# Minibinder against a bacterial methylated-DNA--protein-cysteine methyltransferase

Target sequence (possibly one domain of the protein): MYYMTKNTPAGELLLTSDGKNVTGIHWQSFKRCPVVSPDWIEDETVFQEPLKQLDEYFQGKRRTFTFPYTFHGTDFQKRVWHALEHIPYGETSSYQKIASSIGKPHAVRAVGTAIGSNPISIAVPCHRVLRTDGGLGGYAGGLASKRLLLRTEEV

Starting binder: YYEGYTEEEYRRDLSYARQAMEVLRQARPGGSEAAREAVTAFLERIAREKGEDPDEVVAYALAIMQDKFGYQQ

This is the structural model for those sequences.
Amino acid sequence: MYYMTKNTPAGELLLTSDGKNVTGIHWQSFKRCPVVSPDWIEDETVFQEPLKQLDEYFQGKRRTFTFPYTFHGTDFQKRVWHALEHIPYGETSSYQKIASSIGKPHAVRAVGTAIGSNPISIAVPCHRVLRTDGGLGGYAGGLASKRLLLRTEEV
Amino acid sequence: YYEGYTEEEYRRDLSYARQAMEVLRQARPGGSEAAREAVTAFLERIAREKGEDPDEVVAYALAIMQDKFGYQQ
């Protein structure tokens, strides 16, 4: 596993890769942020394209991410995370809409739990999911980071 | 994200998470993928036996395993 850390205007990130695909972009403030293992290799060169795209995003110059990434998780988690990929930059969705879109309209709380486990922050846009009443709900990086990401997207 | 969690629901899911941690411990000799599959299969089986939604049971129990017991998927 390759990794690096990156400071952003919204907080500090841990990036992980298998050498081919980004496997994680995690807020270091989040209680479930992976603990770096002794056999992981710190190597910034693996992340040149993701780093460029993250910088462009925070500069307001990038709306979509195109670097290769892959999900590890349960089938249910992956269905939820793939639904998140469809929320356009500058738009929002709701926990209920995500639940309905995967054919589980009654599983809103389980959908929220899966959204909170999103392994690839920012590029997979869990920050774009709000409560139906417009409230922020939760966010792995904390609500200040969620607000900053939404403001970056002019939401 | 958790919303509206009763103490009774939490105790149930915590119990499932603890049992799943034991399944994980026993399955680790088979490697990480086998261990993840065993945990998921166990939680799905409990959900079916109790008449509960397997997707919901797995989601809640995994979250507790991660938050309380240091499990990393």
């Amino acid at each position: 596993m390759y990794y690096m850390t990156k400071n952003t205007p919204a907080g500090e990130l841990l990036l992980t890769s298998d050498g081919k695909n980004v496997t994680g972009i995690h807020w270091q403030s989040f209680k479930r942020c992976p603990v770096v293992s002794p056999d992981w290799i710190e190597d910034e060169t693996v992340f040149q394209e993701p780093l460029k795209q993250l910088d462009e995003y925070f500069q307001g110059k990038r709306r979509t991410f195109t670097f290769p990434y892959t999900f590890h998780g349960t089938d249910f988690q992956k269905r939820v995370w793939h639904a998140l990929e469809h929320i356009p930059y500058g738009e929002t969705s709701s926990y209920q809409k995500i639940a309905s879109s995967i054919g589980k309209p009654h599983a809103v709380r389980a959908v929220g739990t899966a959204i909170g486990s999103n392994p690839i922050s920012i590029a997979v846009p869990c920050h774009r999911v709000l409560r139906t009443d417009g409230g922020l709900g939760g966010y792995a990086g904390g609500l200040a980071s969620k607000r900053l990401l939404l403001r970056t997207e002019e939401v | 994200y958790y919303e509206g969690y009763t103490e009774e629901e939490y105790r149930r899911d915590l119990s499932y998470a603890r049992q799943a941690m034991e399944v994980l411990r026993q399955a680790r000799p088979g490697g990480s993928e086998a261990a993840r599959e065993a945990v998921t299969a166990f939680l799905e089986r409990i959900a079916r036996e109790k008449g509960e939604d397997p997707d919901e049971v797995v989601a809640y129990a995994l979250a507790i395993m991660q938050d309380k017991f240091g499990y990393q998927q």

All structures and binding effects described here were predicted by computation, and none is an experimental finding.

## The N-terminal loop and third helix

The first mutant changed binder tyrosine 1 to histidine, and the predicted effect on binding was an increase. Tyr1 had only grazed the target's Arg109, and His1 made no lasting contact, so the interface offered no clear explanation. This mutant became the baseline.

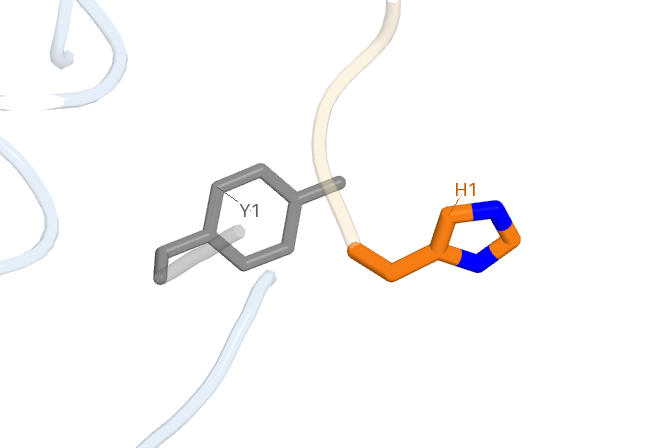
Tyrosine 1 to histidine, with the old binder laid onto the new pose, the old side chain gray and the new one orange; target residues, blue in the close-ups, are too distant to appear here. The close-ups each come from a single predicted structure, whose polar contacts are dashed; the text goes by what most predictions agree on, which may be fewer bonds.

Alanine 61 to serine, in the binder's third helix, was predicted to be detrimental to binding. Neither residue had a steady contact with the target, although binder Tyr2 stopped resting against target Arg109. Any effect of the added hydroxyl was presumably indirect. The baseline was kept.

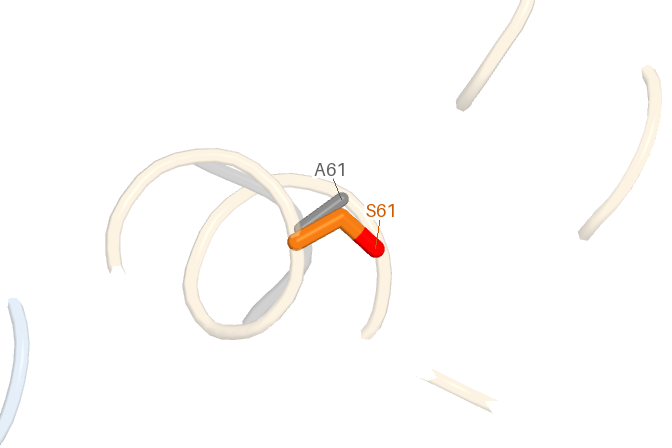
Alanine 61 to serine, with no target residue near enough to draw.

For the glutamate 56 to aspartate mutant, predicted binding trailed far behind the baseline. Binder Glu56 had lain against target Ala107 and Ala110, and with aspartate the complex could not be modelled reliably. Aspartate keeps the charge but is one methylene shorter, so it may have offered too little surface to these alanines in this pose. The change was dropped.

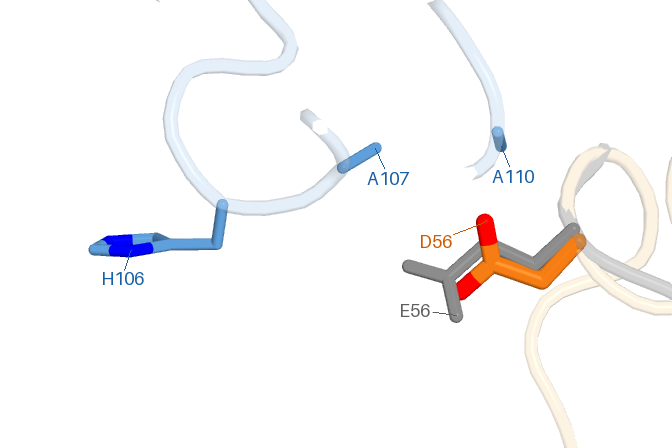
Glutamate 56 to aspartate, laid onto the earlier pose beside target His106, Ala107 and Ala110.

With aspartate 53 to asparagine, tyrosine 60 to tryptophan and glutamine 72 to serine in place, the target was predicted to be engaged far worse than by the baseline. Binder Asp53 had formed a salt bridge with target Lys104. Tyr60 had packed against target Arg109 and Ala110 and hydrogen bonded to the latter's backbone, while Gln72 had bonded to the backbone of target Val35. No dependable pose emerged. The lost charge, larger ring or shorter reach could each have contributed, and none of the changes was kept.

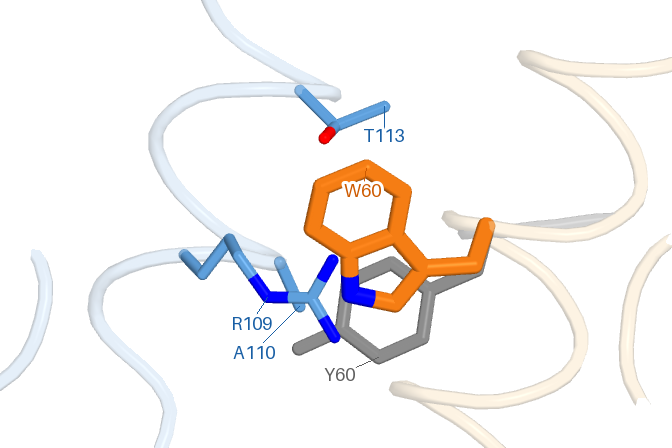
Tyrosine 60 to tryptophan, laid onto the earlier pose near target Arg109, Ala110 and Thr113.

The next mutant combined histidine 1 to tryptophan, glutamate 3 to tyrosine and aspartate 55 to isoleucine, and the computed result was a large decrease in binding. Binder His1 and Glu3 had lacked steady contacts, but Asp55 had sat against target Phe76 and Lys104 and formed salt bridges with target Arg79 and Lys104. The mutant's placement was uncertain. Isoleucine cannot pair with basic side chains, which made it a plausible but unproven cause. The baseline stayed.

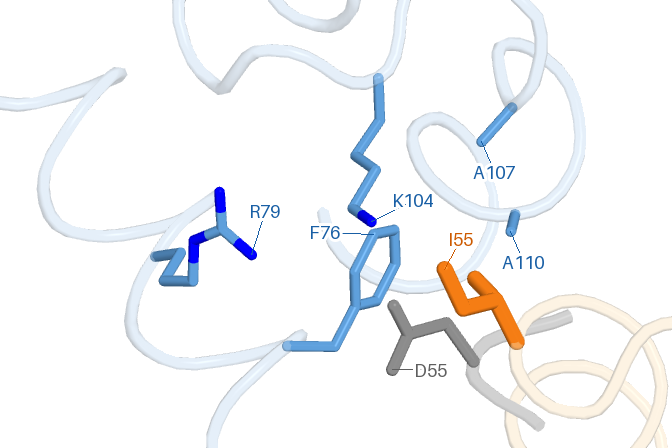
Aspartate 55 to isoleucine, with target Phe76, Arg79, Lys104, Ala107 and Ala110.

## The C-terminal tail and the helix surfaces

Glutamine 73 to asparagine, at the binder's C-terminus, was predicted to be highly detrimental. Gln73 had hydrogen bonded to target Gln77, whereas Asn73 merely brushed target His72. Neighboring binder Gln72 also lost its bond to the backbone of target Val35. Both side chains carry an amide, so the shorter one probably could not reach its partner and left the tail less well anchored. Glutamine was retained.

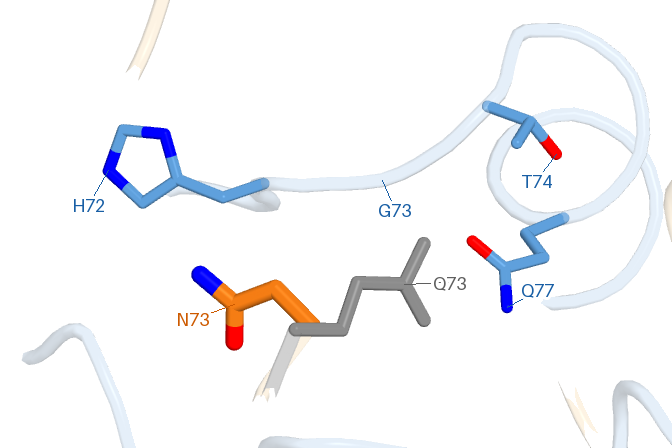
Glutamine 73 to asparagine, beside target His72, Gly73, Thr74 and Gln77.

For the mutant carrying aspartate 13 to serine, threonine 40 to valine and alanine 63 to valine, one in each binder helix, predicted binding surpassed that of the baseline. Position 13 remained without steady contacts, and position 40 still only skimmed target Thr74. Val63 packed against target Arg32 and Thr113, which the smaller alanine had hardly reached.

The pose also shifted. Target Arg109 gained a hydrogen bond from the binder's Gly4 backbone and a salt bridge with its Glu9, and binder Arg36 settled against target Gly73. In exchange, binder Tyr2, Asp55 and Glu56 parted from target Arg109, Arg79 and Ala107, respectively. The gain could not be assigned to any one change, and all three entered the baseline.

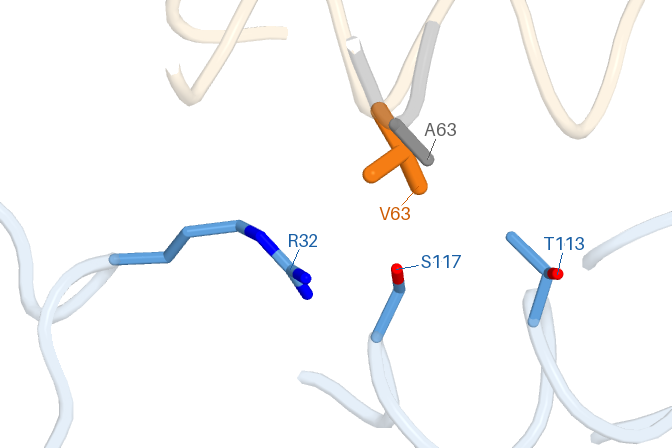
Alanine 63 to valine, with target Arg32, Thr113 and Ser117.

## Around the target's Arg109 and Lys104

With glutamate 3 to leucine, glycine 4 to alanine, arginine 36 to methionine and aspartate 55 to serine together, modelled engagement of the target was much poorer than the baseline's. Binder Glu3 had by now formed a salt bridge with target Arg131, and Gly4, Arg36 and Asp55 had contacted target Arg109, Gly73 and the Phe76/Lys104 pair, respectively. The mutant had no trustworthy pose. Removing acids that faced basic residues may have been costly, as may restricting a flexible glycine. The set was discarded.

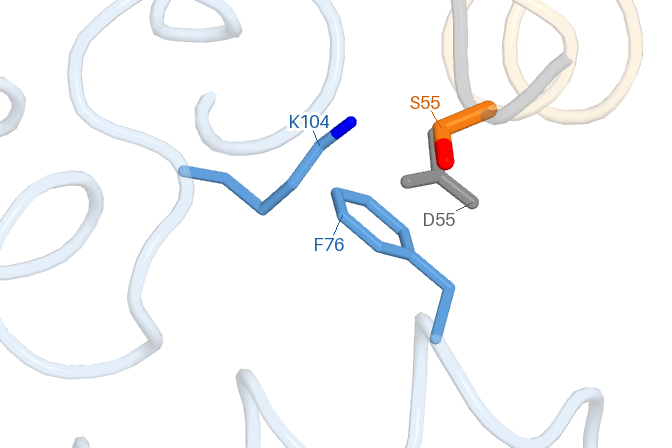
Aspartate 55 to serine, laid onto the earlier pose next to target Phe76 and Lys104.

Glutamate 56 to aspartate was tried again on this baseline, and the predicted effect was an increase in binding. Since the pose had shifted, binder Glu56 had been lying against target Arg109 and Ala110, with a hydrogen bond to the Ala110 backbone. Asp56 traded these for a salt bridge with Arg109. Binder Arg36 gained contact with target Thr74, while Asp53 lost its salt bridge to target Lys104 and Asp67 its packing against target Lys31.

The same change had fared very badly earlier, so its value depended on the rest of the binder. The shift had perhaps put Arg109 within easy reach of the shorter acid. Asp56 was carried forward.

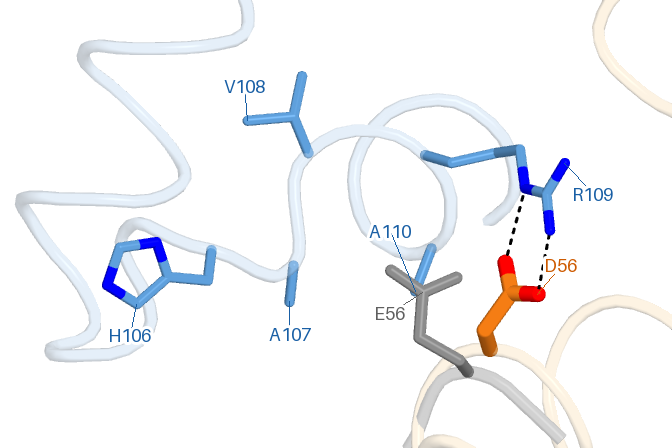
Glutamate 56 to aspartate, alongside the target stretch from His106 to Ala110, including Arg109.

Tyrosine 5 to leucine, arginine 36 to asparagine, alanine 59 to glutamate and glutamine 73 to methionine were jointly predicted to be very harmful to binding. Binder Tyr5 had rested on target Arg109 and hydrogen bonded to target Thr113. Arg36 had covered target Gly73 and Thr74, Ala59 had fitted against target Ala110 and Thr113, and Gln73 had bonded to target Gln77. The new complex could not be placed with confidence. Leucine and methionine lack the earlier hydrogen-bonding groups, and glutamate may have been too large and charged for the alanine's site. The baseline was unchanged.

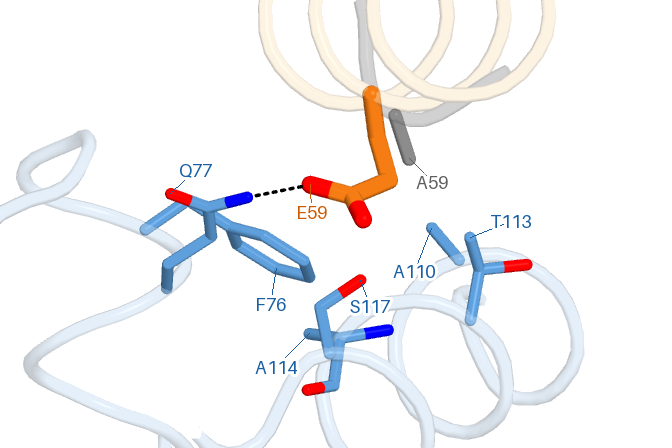
Alanine 59 to glutamate, among target residues including Phe76, Ala110, Thr113 and Ala114.

When alanine 61 to serine was revisited, predicted binding resembled that of the baseline. Again neither binder residue had a lasting target contact, and the contacts did not show why the earlier penalty had disappeared. Alanine stayed.

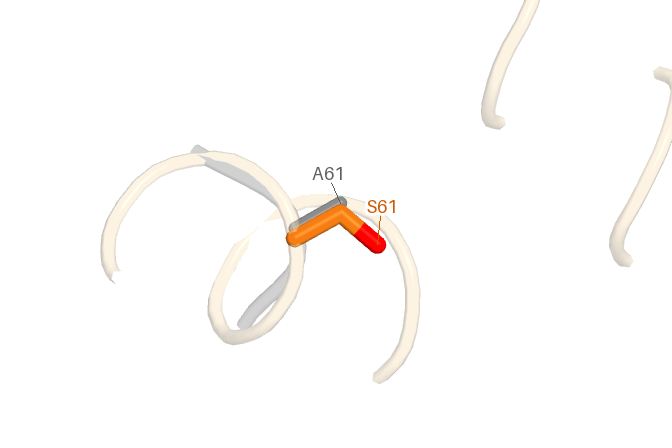
Alanine 61 to serine, with no target residue within drawing distance.

With glycine 4 to leucine, aspartate 55 to tyrosine and glutamine 72 to isoleucine in place, the target was expected to be engaged far worse than by the baseline. Binder Gln72 had only lightly touched target Pro34, but Gly4 had bonded through its backbone to target Arg109, and Asp55 had paired with target Lys104 beside Phe76. No reliable pose was found. Leucine may have distorted the N-terminal loop, and tyrosine could not replace the salt bridge. None of these changes was adopted.

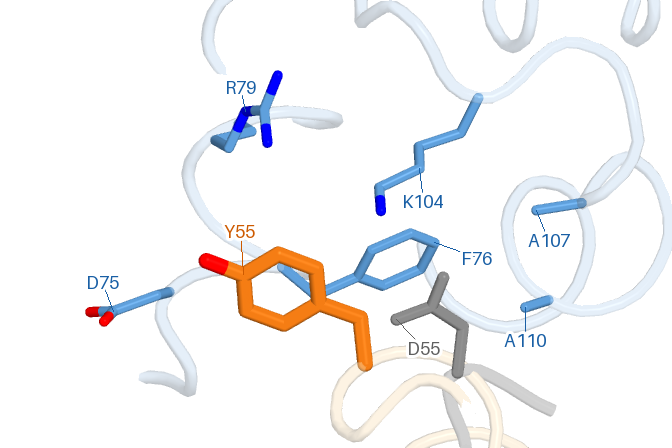
Aspartate 55 to tyrosine, near target residues including Phe76, Arg79 and Lys104.

For aspartate 55 to serine, aspartate 67 to asparagine and glutamine 72 to histidine, the prediction was a steep decrease in binding. Binder Asp55 had paired with target Lys104, and Asp67 with target Lys31 and Arg32, while Gln72 had been only marginally involved. The mutant's pose was unresolved. Neutralizing acids at two separate basic patches was a likely cause, though their shares could not be separated. The baseline stood.

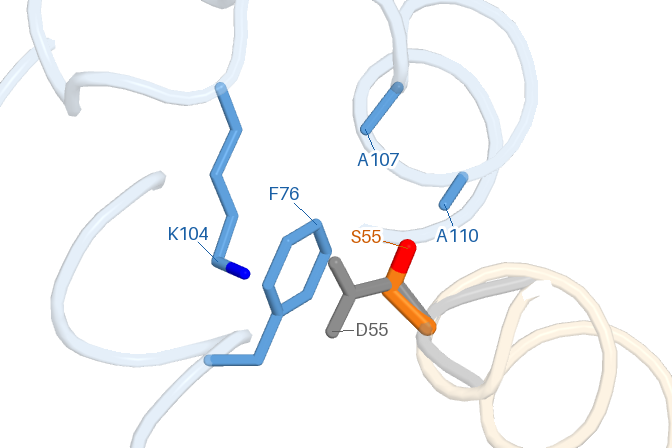
Aspartate 55 to serine, laid onto the earlier pose with target Phe76, Lys104, Ala107 and Ala110.

## The second and third helices

Arginine 36 to leucine, glutamate 37 to glutamine, tyrosine 60 to leucine and valine 63 to alanine were together predicted to be beneficial. Binder Leu36 lay against target Gly73 and Thr74 as arginine had, suggesting that this surface needed no positive charge. Positions 37 and 60 had no steady contacts before or after, Tyr60 having already lost its original ones. Ala63 only grazed target Arg32 and Thr113, so valine's packing against Thr113 was evidently dispensable here.

Elsewhere, binder Asp67 regained its packing against target Lys31, and Gln72 settled on target Pro34 and bonded to the Val35 backbone again. These contacts may have accounted for the gain, but no single change could be credited. All four joined the baseline.

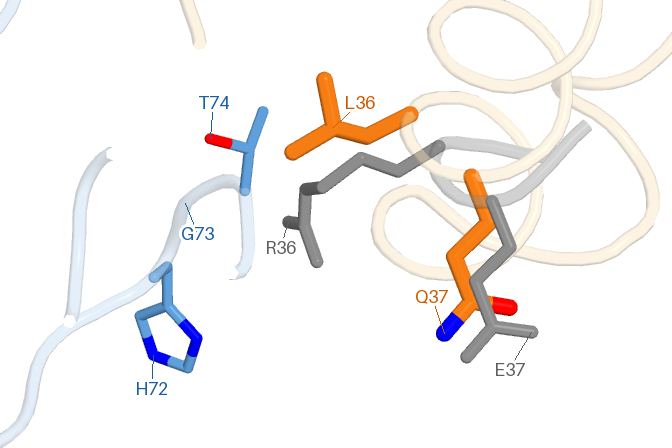
Arginine 36 to leucine and glutamate 37 to glutamine, near target His72, Gly73 and Thr74.

Modelled binding by the aspartate 55 to lysine mutant fell far short of the baseline. Binder Asp55 had rested against target Phe76 and formed a salt bridge with target Lys104, and lysine left no credible pose. The reversed charge probably turned attraction into repulsion. This change, made alone, isolated the importance of position 55, and it agreed with the poor predictions for the combinations containing isoleucine, serine or tyrosine there. Aspartate was kept.

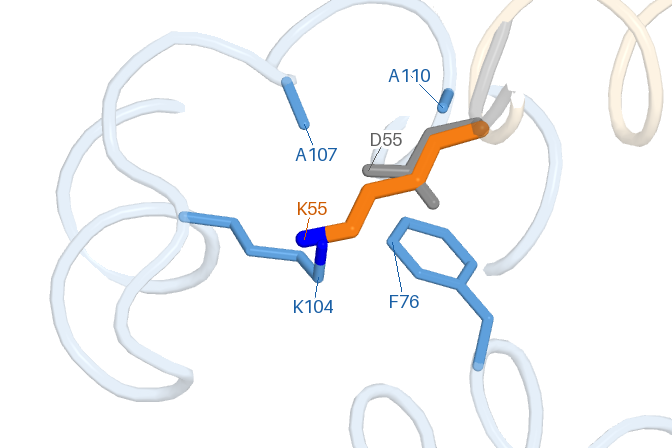
Aspartate 55 to lysine, laid onto the earlier pose by target Phe76, Lys104, Ala107 and Ala110.

With glutamate 3 to proline, arginine 18 to glutamate, aspartate 56 to glutamate and glutamine 66 to glutamate in place, the target was predicted to be engaged worse than by the baseline. Binder Glu56 kept the salt bridge to target Arg109 and added packing there and at Ala110, plus a bond to the Ala110 backbone. Glu66 added a salt bridge to target Arg32, and position 18 made no steady contact either way. However, Pro3 gave up the salt bridge to target Arg131, and binder Gln73 lost its bond to target Gln77. These losses may have outweighed the gains. The baseline remained.

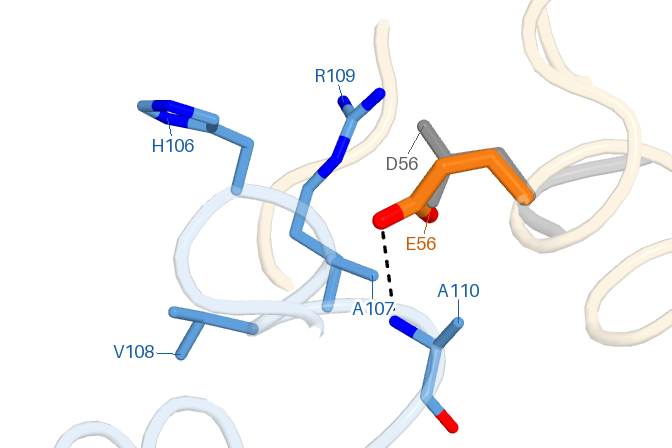
Aspartate 56 to glutamate, beside target His106 through Ala110, including Arg109.

## The whole interface

The best design was the baseline that introduced Leu36. It was predicted to bind far better than the starting binder, with a confidently modelled interface. It differed from the start by His1, Ser13, Leu36, Gln37, Val40, Asp56 and Leu60.

Final binder: HYEGYTEEEYRRSLSYARQAMEVLRQARPGGSEAALQAVVAFLERIAREKGEDPDDVVALALAIMQDKFGYQQ

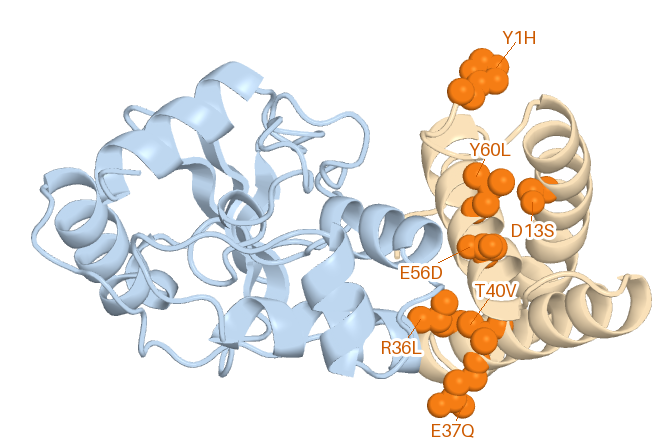
The final complex, with the target pale blue, the binder pale orange and side chains that differ from the start as orange spheres.

The predictions favored binder acids facing the target's basic residues: Asp55 at Lys104, Glu9 and Asp56 at Arg109, Glu3 at Arg131, and Asp67 at Lys31 and Arg32. The evidence was strongest for Asp55, and the preferred length of the acid at position 56 depended on the surrounding design.

Uncharged residues completed the modelled interface. Binder Gly4 and Tyr5 met target Arg109, Leu36 and Val40 supplied nonpolar cover around target Gly73 and Thr74, the small Ala59 fitted against target Ala110 and Thr113, and Gln66 rested on target Arg32. In the tail, Gln72 and Gln73 reached the target's Val35 backbone and Gln77.

The clearest things to avoid, by these predictions, were a positive charge at binder position 55 and a shorter amide at 73. Removing the interface acids, or enlarging Gly4 or Ala59, also looked unfavorable, although apart from the lysine at 55 such changes were tested only in combinations.